# Designing a nanobody against a MaoC-like domain-containing protein

How can one binder suit a surface that mixes positive charge, small polar groups and exposed hydrocarbon? This site on a MaoC-like domain-containing protein offers arginines and a serine-rich loop beside a hydrophobic patch. Burying nonpolar surface is generally favorable, but polar groups that lose their water need new partners.

Target sequence: MKFADLRAGMVITGGPLQVTEAEILEFARKFDPQWFHTDVQRAAEGRWGGLIASGWHTCALAMRMAVDAILHDSESFGSPGLGEVSWRVPVRPGDTLTLHARVQGARVSASRNDLGIVNWAWVVDNQHGETVLELDATSLFDLSGDS

Starting nanobody: EVQLVESGGGLVQAGDSLRLSCTASGRISGILEMAWFRQAPGKEREFVSVILWDVRFTDYADSVRGRFSISADSAKNTVYLQMNSLKPEDTAVYYCAVLTEDDVDDYYLGQEYGHWGQGTQVTVSS

Predicted complex (target, then binder):
């Protein structure tokens, strides 16, 4: 999508995307090798009752769905940061995830007519309608090609 | 209503540093961005630097990138411009501006700064 397509109140849907046990283990062994993300037997005996994905892996999956649905062909050139991030329900092997990206606002900077700014909330739900991730994000768009 | 007061201008030598500040007073909730502009005699006012208030993203005119740094103190409603390695070409009146949520209409394009400071003179001698 292009910056001009994004307006306050829109909800863009990304996915679905299935998460496998192998993907959970691969990510966690590299980036978050805590036992409840990497040791299937020990995780089954733990407070989570089974293997769960790293919260950071869930953020990466949200980003993948956002890229595929919105940002791939856009003028986006990055984000300076996130607001609040909440991991509500764990992501488990075999879960199917769906992104809902709500545009809270989209504007052109008053000082830089080549700088687009989008504020949005991303919500990721599993196949049961349970929220696994909520976050607030700001995306920056290079509008210099739109002159 | 927002009022802006700049300070920190003066006469300096080439290669010196100055720090400008701009303090907003009045109703200042909903700041979206604050910026510095400058105007040299006989020239149009030009962009210097901007800060996006919530996320602290900063940007600069090419002529000052790497020499000037914008920052903010939210507790004091104050934006700063640290100006290093000053050149005679930096001589200008420096203006602070603020964009608030009240300045933005239905969401899109053509936004204008609603409030400007009176300006502070910076003079850089060779």
């Amino acid at each position: 999508m292009k910056f001009a397509d994004l307006r306050a109140g829109m909800v863009i849907t990304g996915g679905p995307l299935q998460v496998t046990e192998a993907e959970i283990l691969e990510f966690a062994r590299k980036f978050d090798p805590q036992w409840f993300h990497t040791d299937v037997q020990r995780a089954a005996e733990g407070r989570w009752g089974g293997l769960i994905a790293s919260g950071w892996h869930t953020c990466a999956l949200a980003m993948r769905m956002a890229v595929d649905a919105i940002l791939h062909d856009s003028e986006s050139f990055g984000s300076p940061g996130l607001g609040e991030v909440s991991w509500r329900v764990p992501v488990r092997p075999g879960d199917t995830l769906t992104l809902h990206a709500r545009v809270q606002g989209a504007r052109v900077s008053a000082s830089r007519n080549d700088l687009g700014i989008v504020n949005w909330a991303w919500v990721v739900d599993n196949q049961h309608g349970e929220t696994v991730l909520e976050l607030d994000a700001t995306s920056l768009f290079d509008l210099s090609g739109d002159s | 209503e927002v009022q802006l007061v700049e300070s920190g201008g003066g006469l300096v030598q080439a290669g010196d540093s100055l720090r400008l500040s701009c303090t907003a007073s009045g109703r200042i909730s909903g700041i979206l961005e604050m910026a510095w502009f400058r105007q040299a005699p006989g020239k149009e006012r030009e962009f210097v630097s901007v800060i996006l208030w919530d996320v602290r993203f900063t940007d600069y005119a090419d002529s000052v990138r790497g020499r000037f740094s914008i920052s903010a103190d939210s507790a004091k409603n104050t934006v700063y411009l640290q100006m290093n390695s000053l050149k005679p070409e930096d001589t200008a009146v420096y203006y602070c501006a603020v964009l608030t949520e009240d300045d933005v209409d239905d969401y899109y394009l053509g936004q204008e700064y609603g409030h400007w400071g009176q300006g502070t003179q910076v003079t850089v001698s060779s």

Every structure and binding outcome here is a computational estimate, and none has been measured. Numbering runs sequentially along each chain and follows no antibody scheme. Target residues are always labelled as such, and all others belong to the nanobody, whose binding loops are CDR1, CDR2 and CDR3. Each mutant is made from, and compared with, the best design so far, called the parent sequence.

Mutant 1. Are Q111->N and Y113->F likely to hurt the interaction? Result: No, they are predicted to help, and both enter the parent sequence. In CDR3, Q111 only grazes target V108 and A110, whereas the shorter N111 hydrogen-bonds to the backbone of target V108 and rests against target A110. F113 keeps the ring contact with target A110 and S111 but gives up tyrosine's hydrogen bond to that serine, which gains one from E33 in CDR1. Better-placed polar partners may explain the gain, though neither replacement is tested alone.

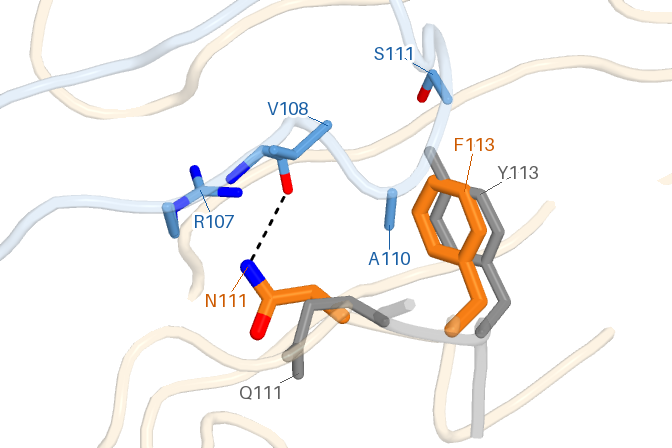
Y113->F and Q111->N near target V108, A110 and S111, with old side chains gray, new ones orange and target residues blue. Only one of the repeated predictions is pictured each time, with dashes for its possible hydrogen bonds; the text counts only contacts that most of the models share.

Mutant 2. After L52->F, F57->Y, L99->V and N111->L, does the binder attach better? Result: No, it is predicted to attach less well. In CDR2, F52 adds target S109 and L115 to leucine's contact with target I117, while Y57 keeps the same neighbors as F57. In CDR3, V99 nearly loses touch with target A110, and L111 cannot make asparagine's hydrogen bond. These losses may outweigh the gains, which include a salt bridge from D54 to target R107.

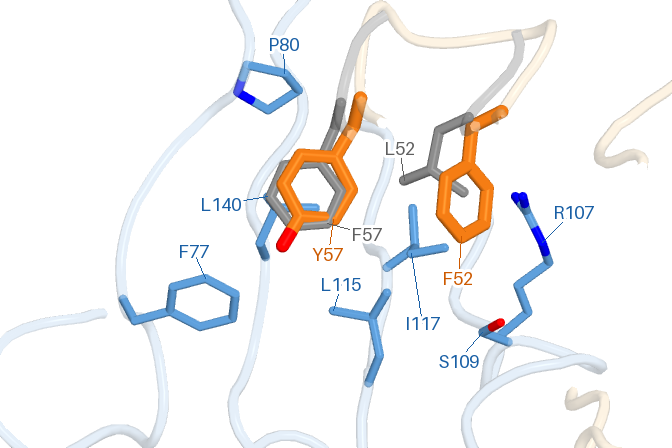
F57->Y and L52->F beside target P80, L115, I117 and L140.

Mutant 3. True or false: with F57->V and F113->E, the binder no longer binds as well as the parent sequence? Result: True, predicted binding is far weaker, and no reliable bound structure emerges. In the parent, F57 covers target P80, L115 and L140, and F113 lies against target A110 and S111. Valine probably covers too little of the hydrophobic patch, and glutamate may be costly to bury, but their effects cannot be separated.

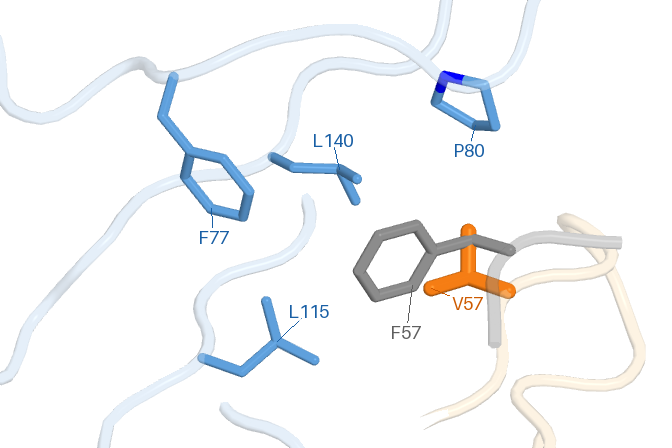
F57->V with target F77, P80, L115 and L140.

Mutant 4. Are L52->F and N111->V likely to make the binder stickier? Result: No, it is predicted to be less sticky. F52 again reaches beyond target I117 to target S109 and L115, while V111 loses the hydrogen bond to target V108 and only skims target A110. As in mutant 2, a larger residue at 52 accompanies a nonpolar one at 111, so either an awkward ring or the missing bond could be responsible.

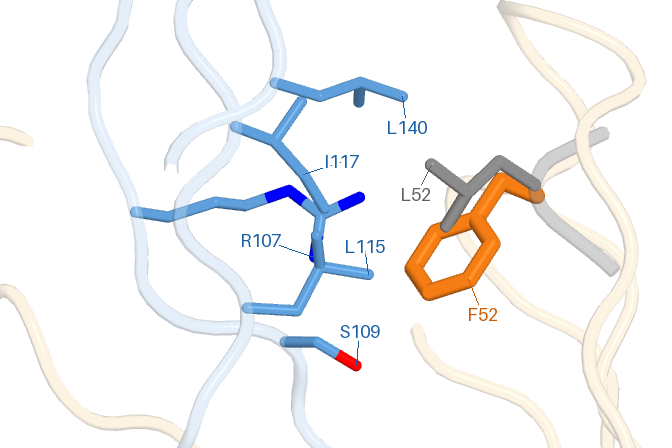
L52->F among target S109, L115 and I117.

Mutant 5. What happens to binding when V50->S and Y108->W are introduced? Result: Predicted binding decreases. In CDR2, S50 exchanges valine's packing against target S111 for a hydrogen bond. In CDR3, W108 settles against target A4 and R7, where tyrosine only brushes target R7, A106 and R107. These look like gains, so the contacts do not explain the decline.

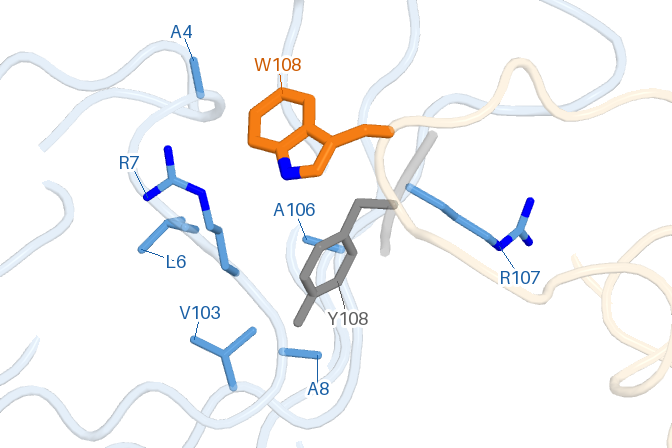
Y108->W near target A4, R7, A106 and R107.

Mutant 6. How would E33->H and V50->N change the interaction? Result: They are predicted to weaken it greatly, leaving no dependable binding arrangement. The parent's E33 forms a salt bridge with target R107 and hydrogen-bonds to target S109, target S111 and the backbone of target A110 and S111. Histidine lacks the negative charge and probably cannot sustain this network. N50 also puts an amide where valine lies against target S111.

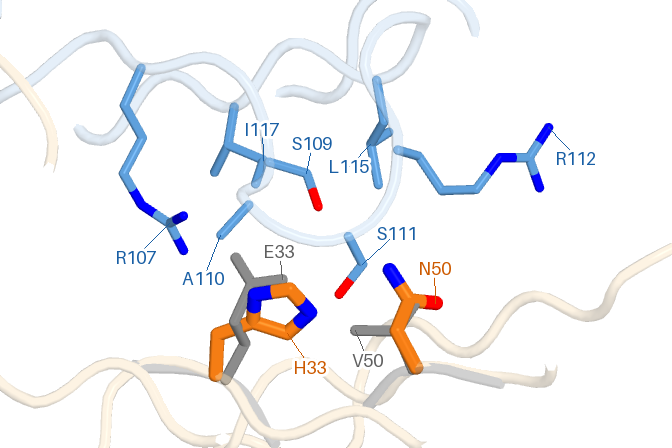
E33->H and V50->N, overlaid on the parent pose, with target R107, S109, A110 and S111.

Mutant 7. Are E33->S, A35->S, F57->V and N111->T likely to hurt the interaction? Result: Yes, the prediction is much worse, with no trustworthy complex. Serine at 33 is uncharged and probably too short to link target R107 with the neighboring loop. The F57 ring on the hydrophobic patch and the N111 amide that bonds to target V108 also disappear. These losses obscure any effect at 35, where alanine only just reaches target S111.

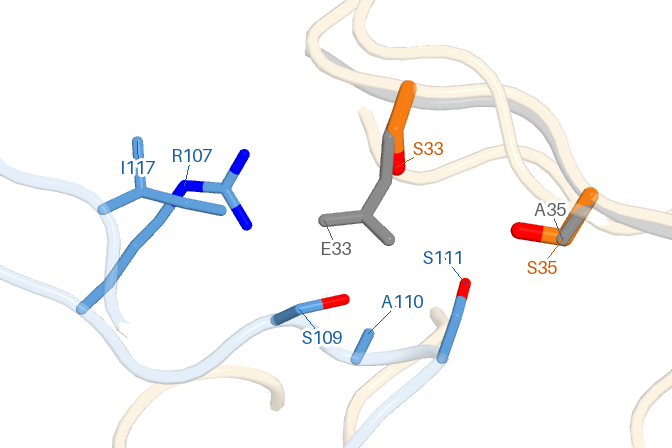
E33->S and A35->S, overlaid on the parent pose, near target R107, S109 and S111.

Mutant 8. After E33->Y and V55->S, does the binder attach better? Result: No, it is expected to attach far less well, and its placement is uncertain. Tyrosine can hydrogen-bond, but its bulky, neutral ring seems a poor substitute for a carboxylate that engages target R107 and several loop groups at once. In CDR2, S55 also offers less nonpolar surface than the valine that touches target P80 and T138.

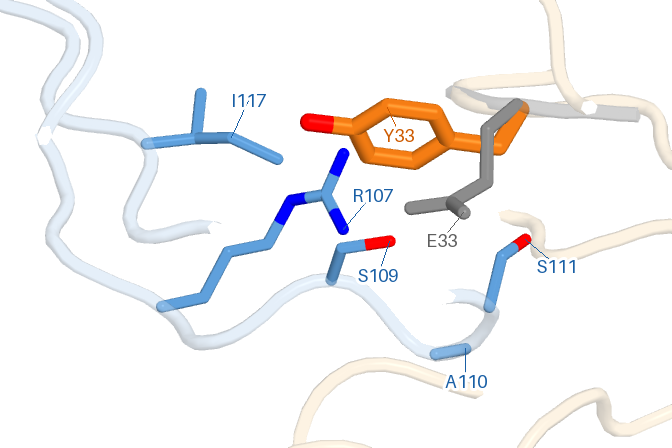
E33->Y, overlaid on the parent pose, with target R107, S109, A110 and S111.

Mutant 9. True or false: with L32->V and A35->S, the binder no longer binds as well as the parent sequence? Result: False; it is predicted to bind better, and both CDR1 replacements carry forward. S35 turns alanine's marginal contact with target S111 into a hydrogen bond, and the backbone of Y60 gains one to target R112. Meanwhile, V32 draws back from target R107, and L99 loses its packing against target A110. The added bonds plausibly outweigh the lost packing, although the credit belongs to the pair.

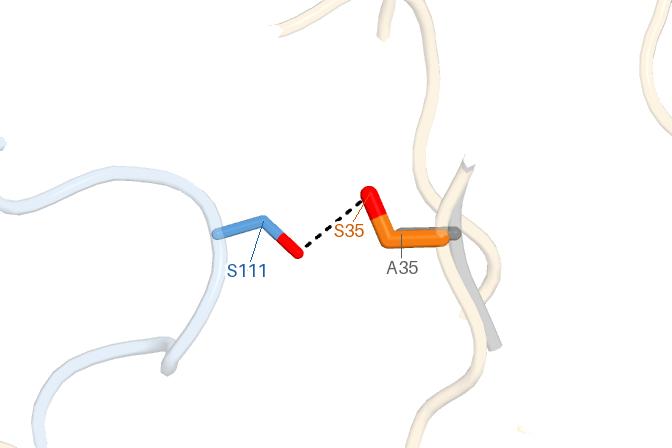
A35->S beside target S111.

Mutant 10. Are S35->A and F57->W likely to make the binder stickier? Result: No, predicted binding is about the same, and the parent sequence stays. W57 touches target F77, P80, L115 and L140, just as F57 now does, while the hydrogen bonds from S35 and Y60 vanish. Either both replacements matter little, or the larger ring offsets the lost bonds.

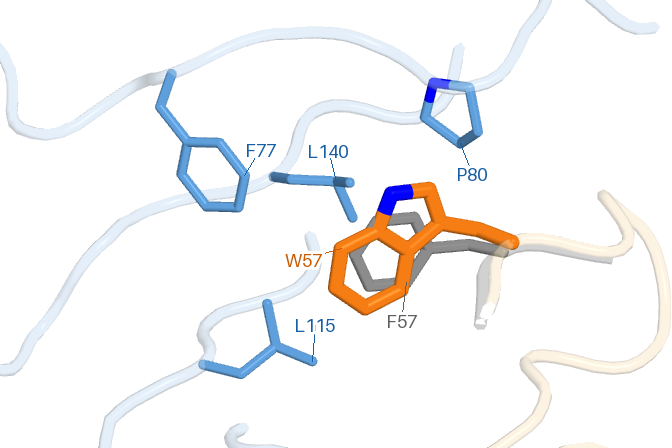
F57->W against target F77, P80, L115 and L140.

Mutant 11. What happens to binding with E33->T and G110->S? Result: Computed binding decreases sharply, and no convincing complex forms. Threonine has a hydroxyl but lacks the charge and reach with which E33 holds target R107 and the serine-rich loop. That is the likelier cause, since G110 in CDR3 hardly meets target V108, though replacing glycine could also alter the loop's shape.

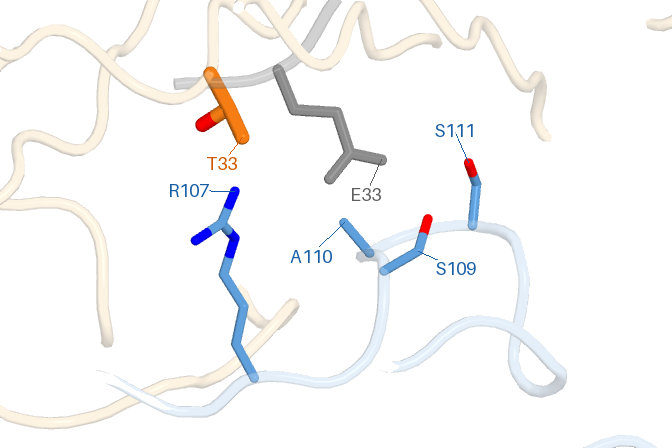
E33->T with target R107, S109, A110 and S111.

Mutant 12. How would L52->V and D59->E change the interaction? Result: They are predicted to weaken it. Both sit in CDR2. V52 still touches target I117, but E59 merely lies against target R112, where D59 forms a salt bridge. The extra methylene may misplace the charge, suggesting that length matters even between two acids. The smaller side chain at 52 could also contribute, and renewed contact between L99 and target A110 does not rescue the mutant.

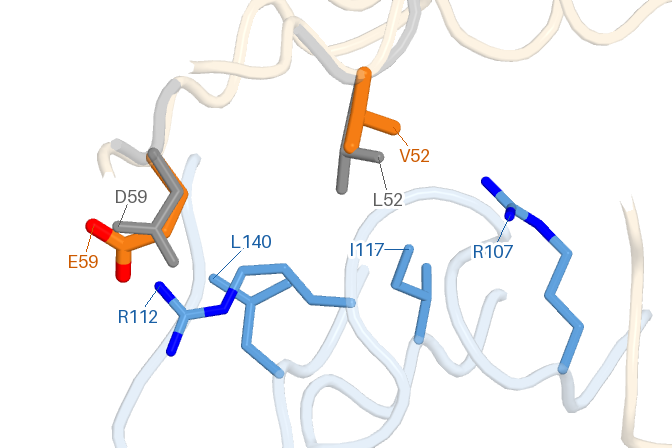
L52->V and D59->E near target R112 and I117.

Mutant 13. Are V55->T, F57->W, D106->Y and L109->G likely to hurt the interaction? Result: No, they are predicted to help, and all four join the parent sequence. The clearest change is in CDR3: D106 scarcely reaches target A8, whereas Y106 lies against target G105 and R107 and makes a backbone-to-backbone hydrogen bond with target A106. N111 also re-forms its contacts with target V108 and A110. T55 and W57 keep their predecessors' partners, and G109, like leucine, only skims target R107 and V108. A closer fit along the target strand, perhaps eased by glycine's flexibility, may explain the improvement, but no replacement is isolated.

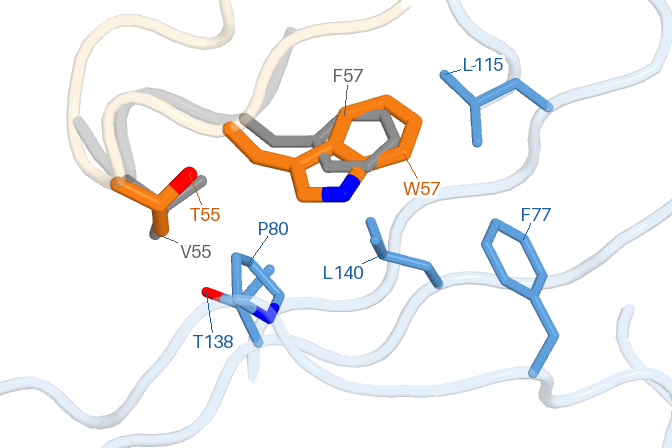
F57->W and V55->T with target F77, P80, L115, T138 and L140.

Mutant 14. After E33->H and N111->V, does the binder attach better? Result: No, modelled attachment is far poorer, with no credible bound position. The replacements remove both the carboxylate that pairs with target R107 and the amide that bonds to target V108. Mutant 4 retains a bound structure despite N111->V, which points toward E33->H as the larger problem, although the parent sequences differ.

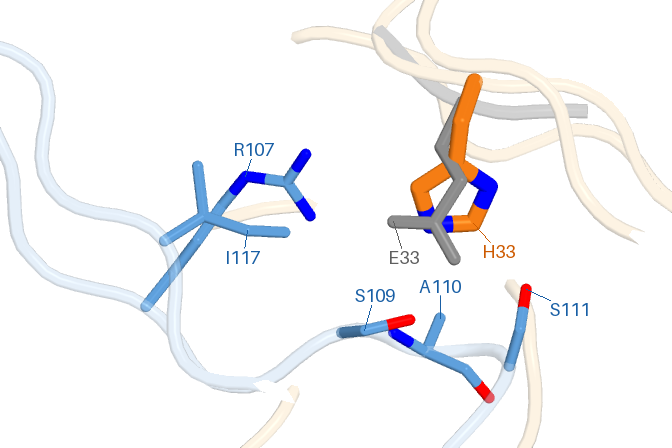
E33->H, overlaid on the parent pose, near target R107, S109, A110 and S111.

Mutant 15. True or false: with V104->G, Y106->S, N111->Q and F113->D, the binder no longer binds as well as the parent sequence? Result: True, it is predicted to bind far less well and cannot be placed reliably. V104 has little contact to lose, but CDR3 gives up two rings, one against target G105 and R107 and the other against target A110 and S111. The longer amide at 111 may also miss target V108. E33 is still present, so it apparently cannot hold the interface alone.

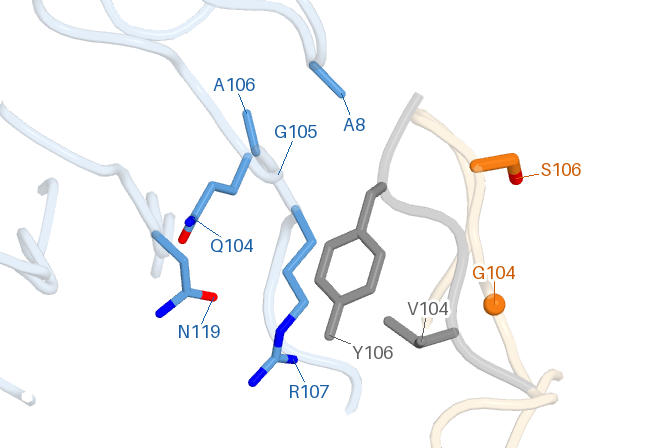
Y106->S and V104->G, overlaid on the parent pose, beside target G105, A106 and R107.

Mutant 16. Are E33->W, T55->I, Y106->L and F113->I likely to make the binder stickier? Result: No, it is predicted to be much less sticky, with no well-defined complex. Tryptophan puts a large, neutral ring where glutamate satisfies target R107 and the adjoining polar groups, probably a severe mismatch. Losing the aromatic contacts at 106 and 113 may add to the damage, while the effect of I55 near target P80 and T138 is unknown.

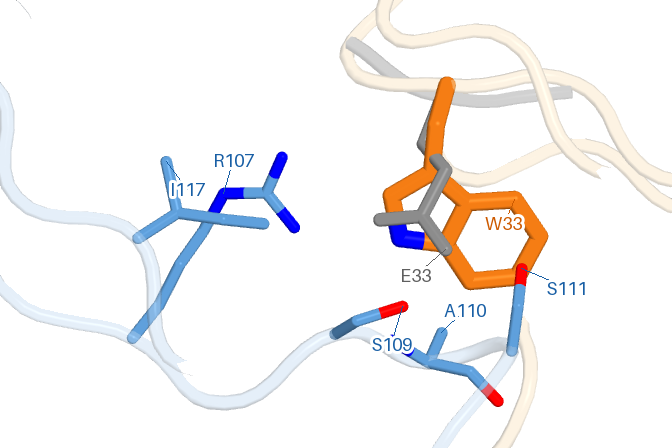
E33->W, overlaid on the parent pose, with target R107, S109, A110 and S111.

Mutant 17. What happens to binding with S35->A and Y107->G? Result: Predicted binding stays about level, and neither replacement is kept. A35 loses the hydrogen bond to target S111. In CDR3, G107 trades tyrosine's contact with target A8 for a backbone-to-backbone bond with target A106. V32 also gains contact with target R107, as does Y108 with target A4, so gains and losses may cancel.

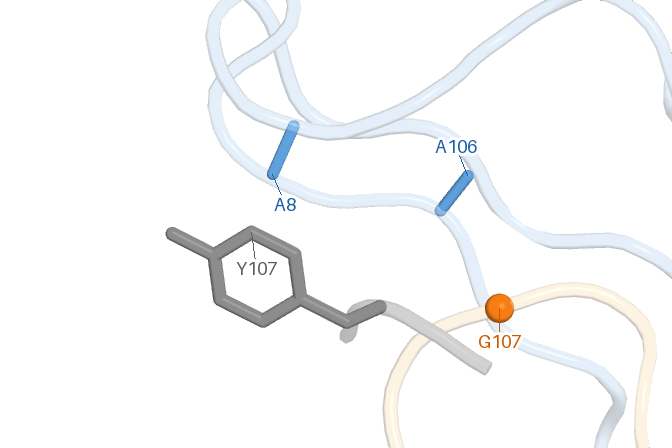
Y107->G near target A8 and A106.

Mutant 18. How would S35->A and Y107->D change the interaction? Result: They are expected to change it little, and the parent sequence stands. The S35 hydrogen bond and the ring against target A8 are again lost. D107 only grazes target A106, but the backbone of Y108 now bonds to that residue's backbone. CDR3 seems able to adjust to very different side chains at 107.

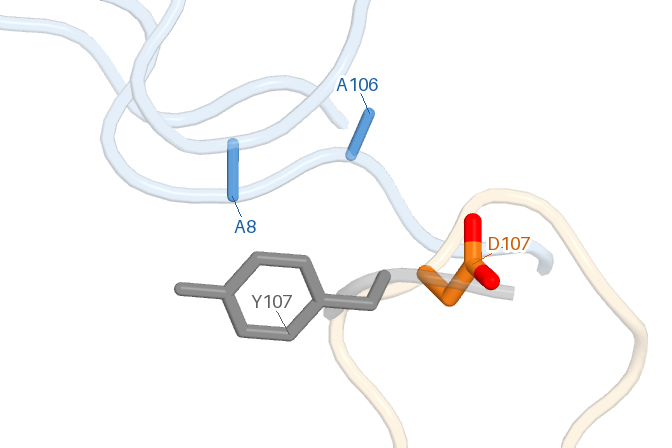
Y107->D near target A8 and A106.

The best design overall is mutant 13, which carries L32->V, A35->S, V55->T, F57->W, D106->Y, L109->G, Q111->N and Y113->F. Its predicted binding is far better than that of the starting nanobody, though confidence in the modelled interface is only moderate.

Final sequence: EVQLVESGGGLVQAGDSLRLSCTASGRISGIVEMSWFRQAPGKEREFVSVILWDTRWTDYADSVRGRFSISADSAKNTVYLQMNSLKPEDTAVYYCAVLTEDDVDYYYGGNEFGHWGQGTQVTVSS

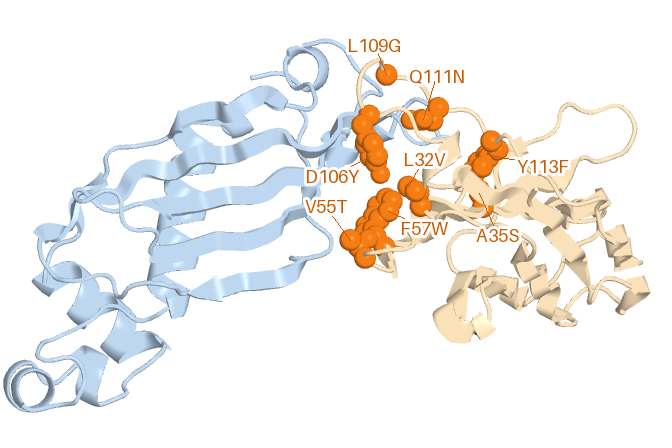
The whole final complex, with the target pale blue, the binder pale orange and side chains that differ from the start as orange spheres.

What does this target want from a binder? The predictions most consistently favor glutamate at 33, pairing with target R107 and hydrogen-bonding to the loop formed by target S109, A110 and S111. Every mutant that replaces it fares far worse, though each carries other changes. They also favor short, well-placed polar partners: aspartate at 59 for target R112 and asparagine at 111 for the backbone of target V108. Serine at 35 adds a bond to target S111 but appears dispensable, as does the ring at 107.

Around this polar center, the predictions favor aromatic rings: phenylalanine or tryptophan at 57 on the hydrophobic patch, tyrosine at 106 along the target strand, and phenylalanine at 113 against the loop. F47 in the framework, V50, L52 and valine or threonine at 55 complete the packing. The computed outcomes argue against neutral residues at 33, nonpolar ones at 111, and small or charged substitutes for those three rings. They also caution against judging a design by added contacts alone, since several mutants gain new ones and still lose predicted binding strength.